# Designing a minibinder for SpaK, mutation by mutation

The target is the subtilin biosynthesis sensor protein SpaK from Roseburia, or possibly one domain of it: MKYYTENELQNFRFEGAYIAETCAVNGIFEMILDNVTILPQNSCNRDIREMRANELKLKIREPEITAFVEEGYKVYDADGNLKEKKEDILIAAEDQAAKLKELEGCEIYSIEQEKGVYTVSIDTEDHTFMIKVSGSADAEEWDRFLSKD

The starting design is a helical minibinder of 82 residues: MSEEKRAELEELLENGNPVKTRKEGLALVREILAEARREGGISEDDREIVARALRVIQYSDKLSPKQREAHEEFAAALEALQ

Co-folded model of the target and the binder:
């Protein structure tokens, strides 16, 4: 990988990126993402504008998954009446690795960090999954910048 | 609005899937409004369907900041059409 950043998660925008690969075994939490936005503030970005990367590897160091949830939701009609309500579903620890693999090909809703806890939200056709991962650092690796346009 | 776009939008309204509605709904509304601007207006029946779609999208409560900005833009654009 030609470019490398550490602890610059906030200098990317992950909304709209796609998951090409995941790995969450044996003390590893990694994702390979396509269509990641790289903000002008990124230390490797020499442009005055947003850029893109494909095949961006995101690593969380010393990772521990502390929550893995299929988020519930509410459905309303055009008049504001509640039509359907679904509760959160917790993904049991023994199912988490397989579930994460099932999310390959899905779109990232957001990836955010606060005080060493990384929150990865992933959209499928029907649901949003939320994963909380505690970690000591985030690292990002990619080969080249692509234009946003 | 084409019959295909109308059917697709009506399906989203009836399906009620919040993830699909916020993504595909906003994209489809954008296309419909662009077409209406090129044609110089929108029928009252089509205006009502788009307005209903924008209300359902707004109620989803899971719009990202970018999606909320788009929603506000589209609501204003719909109001500006004759």

The site on SpaK combines strands and loops. Its strands offer the aromatic and nonpolar surfaces of Tyr73, Val75, Tyr76 and Tyr109, along with the basic Lys83. Much of the rest is acidic, including Glu15, Glu71, Glu107, Asp123 and Asp126.

Each variant is made from the best design so far, called the baseline, and compared with it. All structures and changes in binding are computational predictions that have not been checked by measurement.

## 1. What does N17D do in the loop after helix 1?

Predicted affinity is far lower. The binder's Asn17 rests against the target's Asp126 and hydrogen-bonds to it, whereas the aspartate variant cannot be placed reliably on SpaK. Putting one negative charge beside another is a likely cause. The starting design remains the baseline.

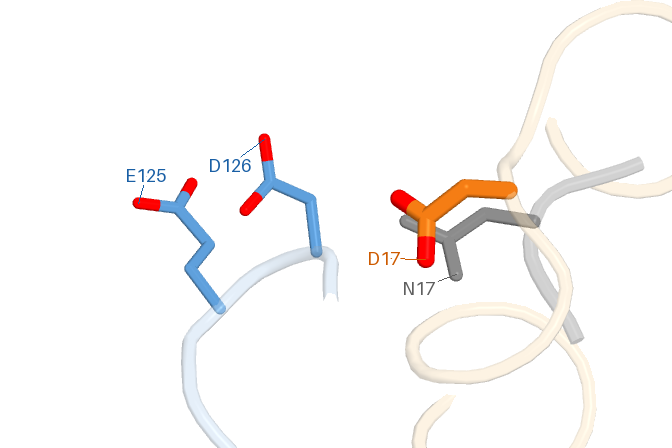
N17D is shown near the target's Glu125 and Asp126, with the old side chain in gray, the new one in orange and target residues in blue. Each close-up shows one of several predicted models, with close polar atoms joined by dashes; the description keeps to bonds found in a majority of the models.

## 2. How does N15S fare in the same loop?

This variant also has much lower predicted affinity, and it is set aside. The binder's Asn15 has no stable contact with the target, yet with serine there is no dependable model of the complex. The contacts do not explain the loss.

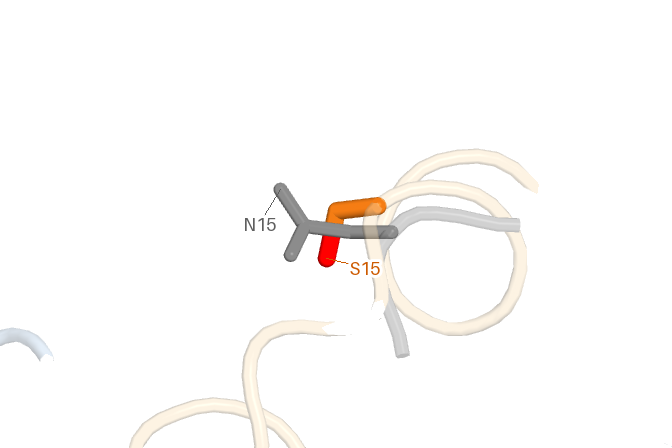
N15S is shown with no target residue close enough to draw.

## 3. What happens when Y59T, L63V and S64K are combined?

Predicted affinity falls steeply, so the baseline stands. Before the change, the binder's Tyr59 in helix 3 lies against the target's Tyr76 and Ala78 to Gly80. In the following loop, Leu63 grazes the target's Tyr109, while Ser64 leans on that residue and hydrogen-bonds to the target's Glu15.

The variant has no reliable binding arrangement. Removing an aromatic ring or lengthening a small polar side chain could each contribute, but their effects cannot be separated.

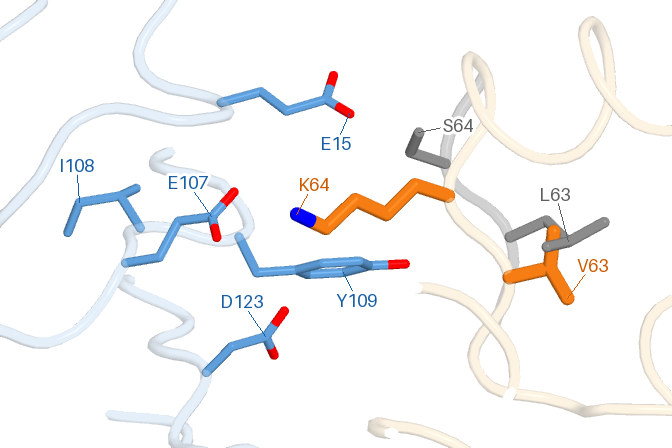
S64K and L63V are shown with the target's Glu15, Glu107, Ile108, Tyr109 and Asp123.

## 4. What comes of L13I, G16T and S60L together?

Predicted affinity is higher, and all three mutations enter the baseline. In the binder's first loop, Thr16 sits against the target's Val75, which glycine only skimmed. Ile13 in helix 1 keeps a marginal contact with the target's Lys83, and loop position 60 has no steady partner before or after.

Elsewhere, the binder's Asn17 and Asp61 gain hydrogen bonds to the target backbone at Asp126 and Lys74, respectively. Its Lys62 settles against the target's Tyr109, while its Pro18 loses its packing with the target's Val75. Threonine may fill space and steady the loop, but no single mutation can be credited.

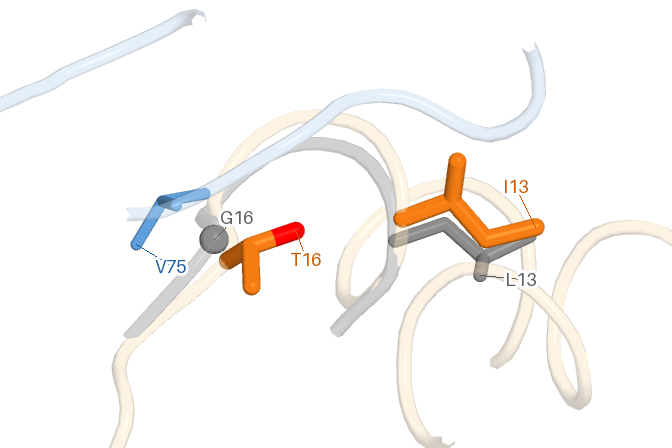
G16T and L13I are shown with the target's Val75.

## 5. What is the effect of K23R in helix 2?

Although the charge is conserved, predicted affinity is far lower, and lysine stays. The binder's Lys23 forms salt bridges with the target's Glu107 and Asp123, but arginine pairs only with Glu107. The binder also loses the Asp61 bond to the target's Lys74 and the Lys62 packing against the target's Tyr109. Arginine's broader tip may fit this acidic patch poorly and shift the binder.

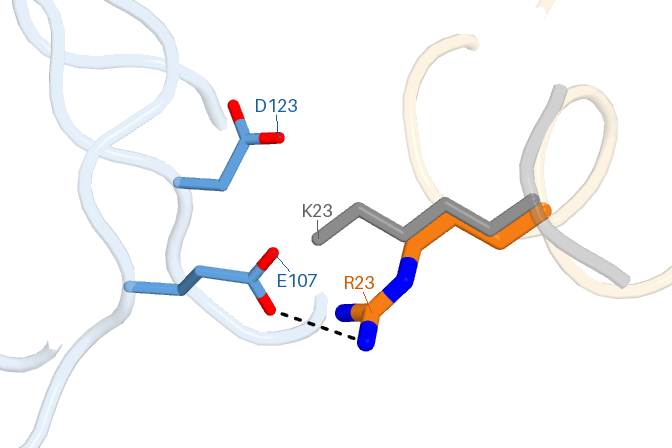
K23R is shown with the target's Glu107 and Asp123.

## 6. How does helix 4 respond to K66S?

Predicted affinity is about the same. The binder's Ser66 hydrogen-bonds to the target's Glu15, which lysine only brushes, but the binder's Lys62 stops resting against the target's Tyr109. An added hydrogen bond need not bring a net gain, and the baseline keeps Lys66.

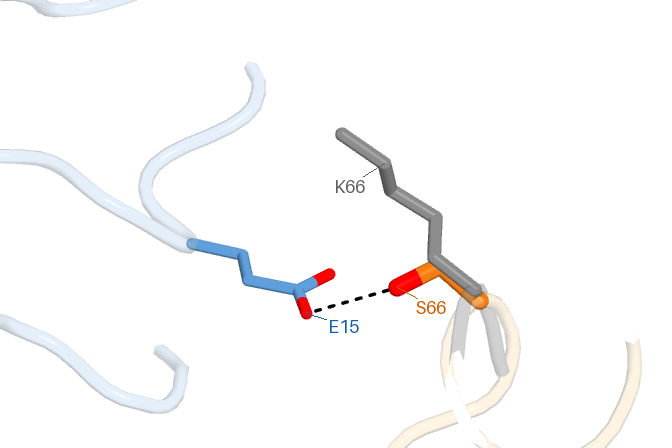
K66S is shown beside the target's Glu15.

## 7. What do E14Q, T16W and P18W do as a group?

They give much lower predicted affinity, and none is kept. In the baseline, the backbone of Glu14 in helix 1 bonds to the target's Lys83, Thr16 meets the target's Val75, and Pro18 in helix 2 meets the target's Tyr73.

The variant cannot be positioned with confidence. The tryptophans may crowd a surface suited to compact residues, and losing proline may alter the start of the helix, though neither explanation is tested alone.

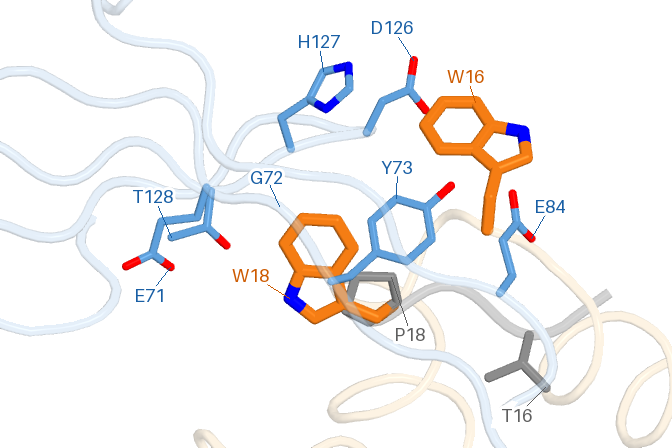
P18W and T16W are shown among target residues including Tyr73, Glu84, Asp126 and His127.

## 8. What does N15M do in the first loop?

Predicted affinity is essentially unchanged, so the baseline holds. The binder's Asn15 grazes the target's Lys83, and methionine adds only a faint contact with the target's Val75.

Nearby, the binder's Thr16 trades the target's Val75 for packing and a hydrogen bond with the target's Glu84, while the binder's Pro18 regains Val75. The binder's Asn17 and Lys62 lose their backbone-mediated bonds to the target's Asp126 and Tyr109. These gains and losses may cancel.

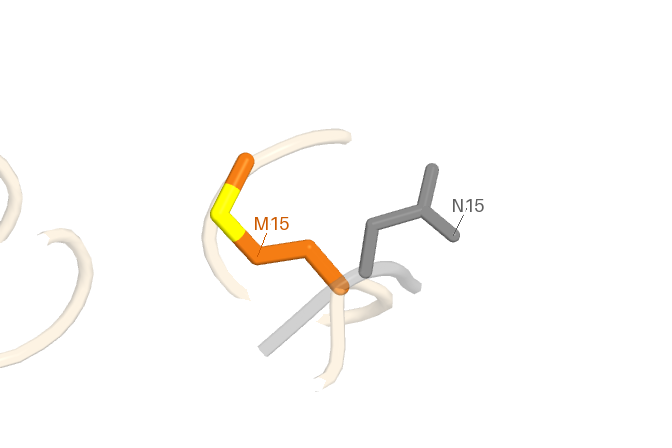
N15M is shown with no target residue within drawing distance.

## 9. How does the combination N15Y, Y59R and K62N fare?

Its predicted affinity is far lower, and it is dropped. The binder's Tyr15 remains at the fringe, near the target's Lys83. Its Arg59 preserves contact with the target's Tyr76 and Gly80 and adds a bond to the target's Ala78 backbone. Its loop residue Asn62 keeps a backbone bond to the target's Tyr109 but loses lysine's packing there and the salt bridge to the target's Glu71.

The binder's Lys23 also releases the target's Asp123, and the binder's Asn17 switches from the backbone of the target's Asp126 to its side chain. Lost charge pairing is a plausible cause, although the mutations are not separated.

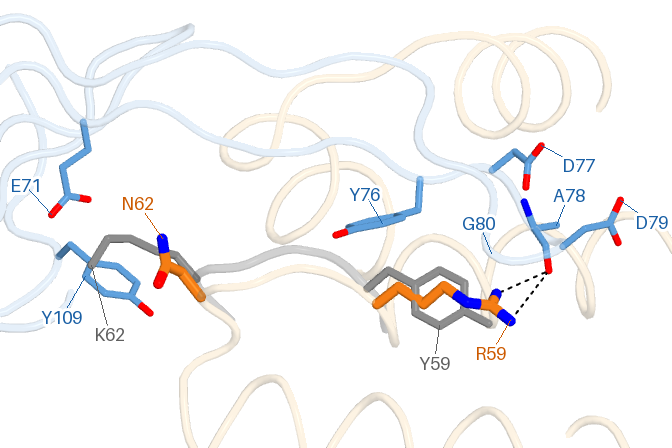
Y59R and K62N are shown with target residues including Glu71, Tyr76, Ala78, Gly80 and Tyr109.

## 10. What follows from V56M in helix 3?

Predicted affinity drops sharply, and valine is retained. The binder's Val56 nestles against the target's Asp77 and Ala78, while the methionine variant yields no trustworthy complex. This target loop may leave room for a short, branched side chain but not a longer one.

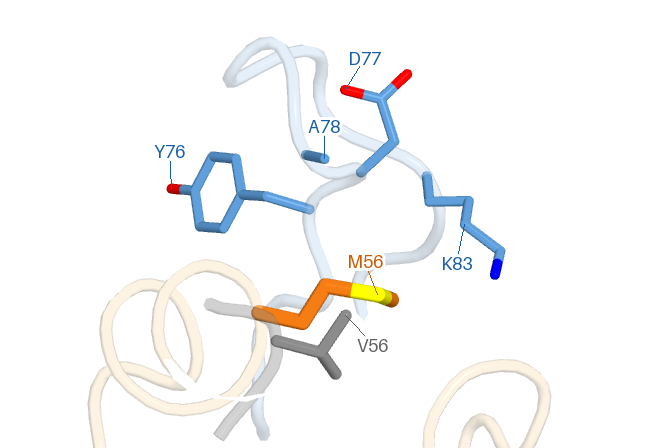
V56M is shown with the target's Tyr76, Asp77, Ala78 and Lys83.

## 11. What does N15S do on the present baseline?

This time predicted affinity is higher, and Ser15 is carried forward. The serine itself only skims the target's Val75 and Lys83. Beside it, the binder's Glu14 gains a salt bridge to Lys83, and its Thr16 leaves Val75 to lie against and hydrogen-bond to the target's Glu84. The binder's Asn17 and Lys62 lose the same bonds as with N15M.

Serine may favor a loop shape that positions its neighbors well, but only in this setting. The same mutation fares very poorly in variant 2, which lacks L13I, G16T and S60L, so its effect depends on the surrounding sequence.

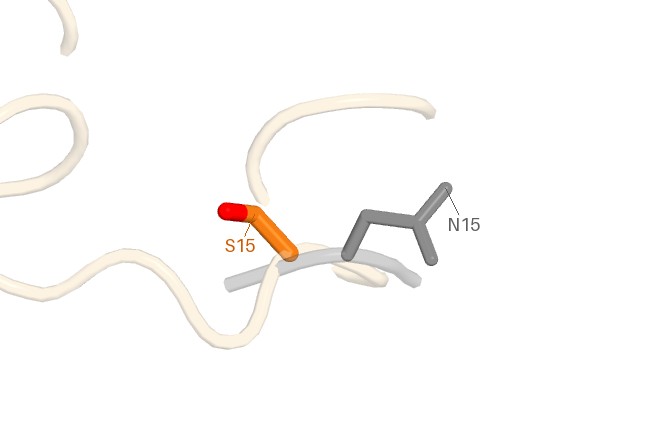
N15S is shown without target residues, as none lies near enough to draw.

## 12. What is the result of E14A in helix 1?

Predicted affinity stays about level, and the baseline keeps Glu14. Alanine gives up the salt bridge to the target's Lys83 but preserves the backbone hydrogen bond. The bridge therefore seems dispensable and is unlikely to explain the gain from N15S by itself.

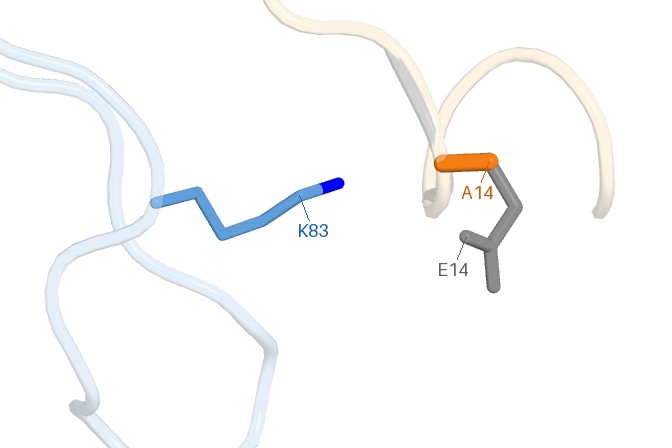
E14A is shown next to the target's Lys83.

## 13. How does K62R fare in the loop after helix 3?

Much lower predicted affinity results, so lysine remains. The binder's Lys62 pairs with the target's Glu71 and lies along the target's Tyr109 and Thr128. Arginine keeps the salt bridge and gains a backbone bond to Tyr109, but its packing moves to Glu71.

The binder's Asp61 also loses its bond to the target's Lys74, and the binder's Lys66 its packing against the target's Glu15. As at position 23, shape appears to matter alongside charge.

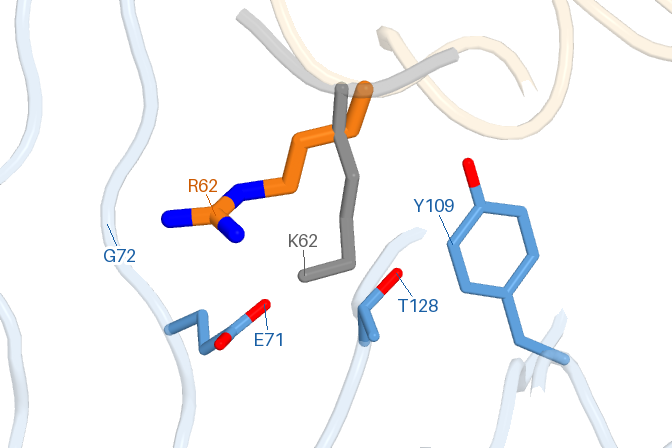
K62R is shown with the target's Glu71, Gly72, Tyr109 and Thr128.

## 14. What does R22A do in helix 2?

Predicted affinity is far lower, leaving the baseline as it is. The binder's Arg22 lies against the target's Tyr109, forms a salt bridge with its Asp123 and hydrogen-bonds to its Thr128. Alanine lacks the reach, charge and side-chain donors for these interactions, which probably explains why no reliable complex emerges.

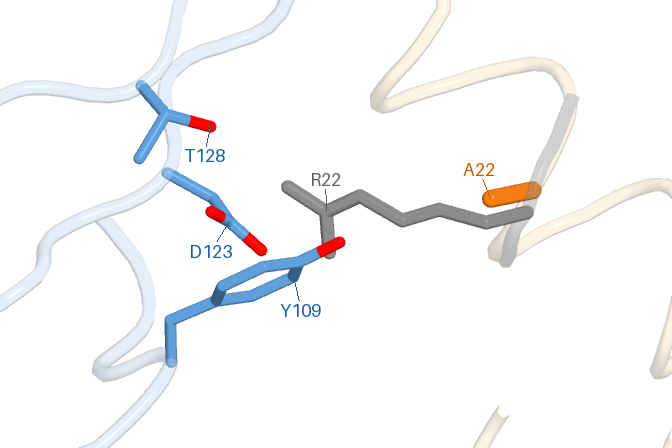
R22A is shown with the target's Tyr109, Asp123 and Thr128.

## 15. What happens with N17H, V56L and Q67R together?

The variant has much lower predicted affinity and is not kept. In the baseline, Asn17 bonds to the target's Glu125 backbone and rests on its Asp126, Val56 meets the target's Asp77 and Ala78, and Gln67 in helix 4 grazes the target's Glu15 and Tyr109.

All three replacements are larger, and the binder's placement becomes uncertain. Crowding at position 56 would agree with V56M, but any of the mutations could be responsible.

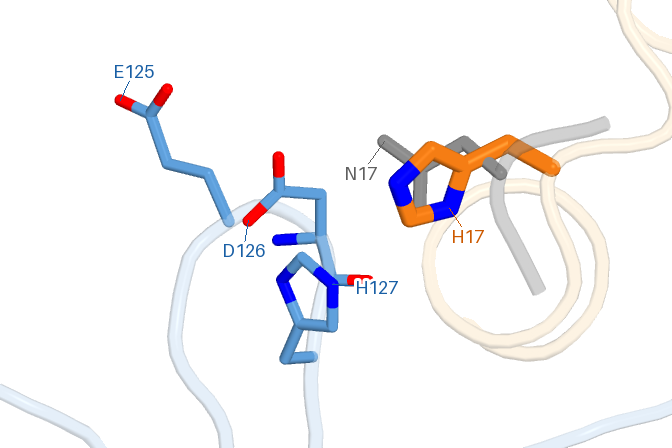
N17H is shown near the target's Glu125, Asp126 and His127, with the variant laid onto the earlier design's pose.

## 16. How does helix 2 respond to T21I?

Predicted affinity is higher, and the mutation joins the baseline. The binder's Thr21 has no steady target contact, whereas isoleucine just reaches the target's Val75. The binder's Thr16 also comes to rest against the target's Lys83. A nonpolar side chain may suit the neighborhood of Val75 or support the nearby loop, though so light a contact is only a partial explanation.

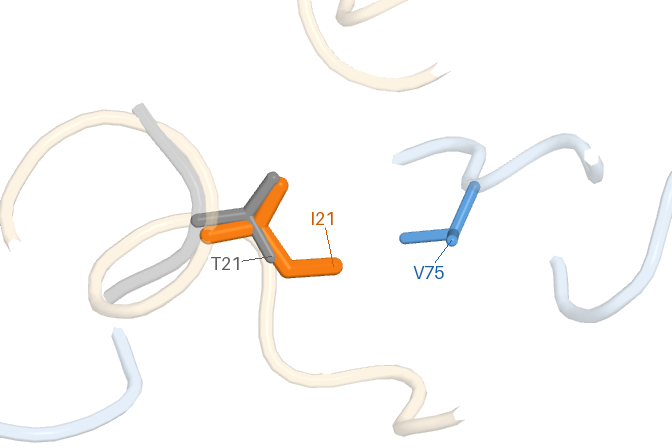
T21I is shown with the target's Val75.

## The resulting design

The best design overall carries L13I, N15S, G16T, T21I and S60L: MSEEKRAELEELIESTNPVKIRKEGLALVREILAEARREGGISEDDREIVARALRVIQYLDKLSPKQREAHEEFAAALEALQ

Its predicted affinity is far higher than that of the starting design, and its interface is modelled with confidence.

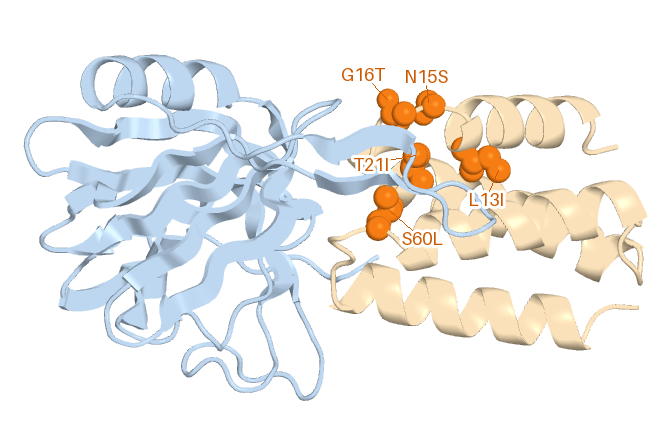
The whole final complex is shown with the target in pale blue, the binder in pale orange and the side chains that differ from the start as orange spheres.

## What SpaK wants from a binder

The predictions favor positive side chains of particular shapes opposite the target's acids: Arg22 for the target's Asp123, Lys23 for its Glu107 and Lys62 for its Glu71. The binder's Arg22 and Lys62 also lie against the target's Tyr109, as does the small, polar Ser64, which bonds to the target's Glu15. Along the target's Tyr76 to Gly80, the favored binder presents a compact Val56 and an aromatic Tyr59, although positions 59 and 64 are tested only in combinations.

Around the binder's first loop, the models favor modest size. Neutral Asn17 and nonpolar Val19 meet the target's Asp126, Pro18 meets its Tyr73 and Val75, and Thr16 meets its Lys83 and Glu84. The predicted gains come from binder positions that initially have little or no target contact, including a nonpolar Ile21 and, once L13I, G16T and S60L are present, Ser15.

The predictions argue against aspartate at binder position 17, removing the Arg22 side chain, arginine at 23 or 62, a longer side chain at 56 and, less certainly, bulky rings at 16 and 18. They favor preserving the central contacts while adjusting the residues around them.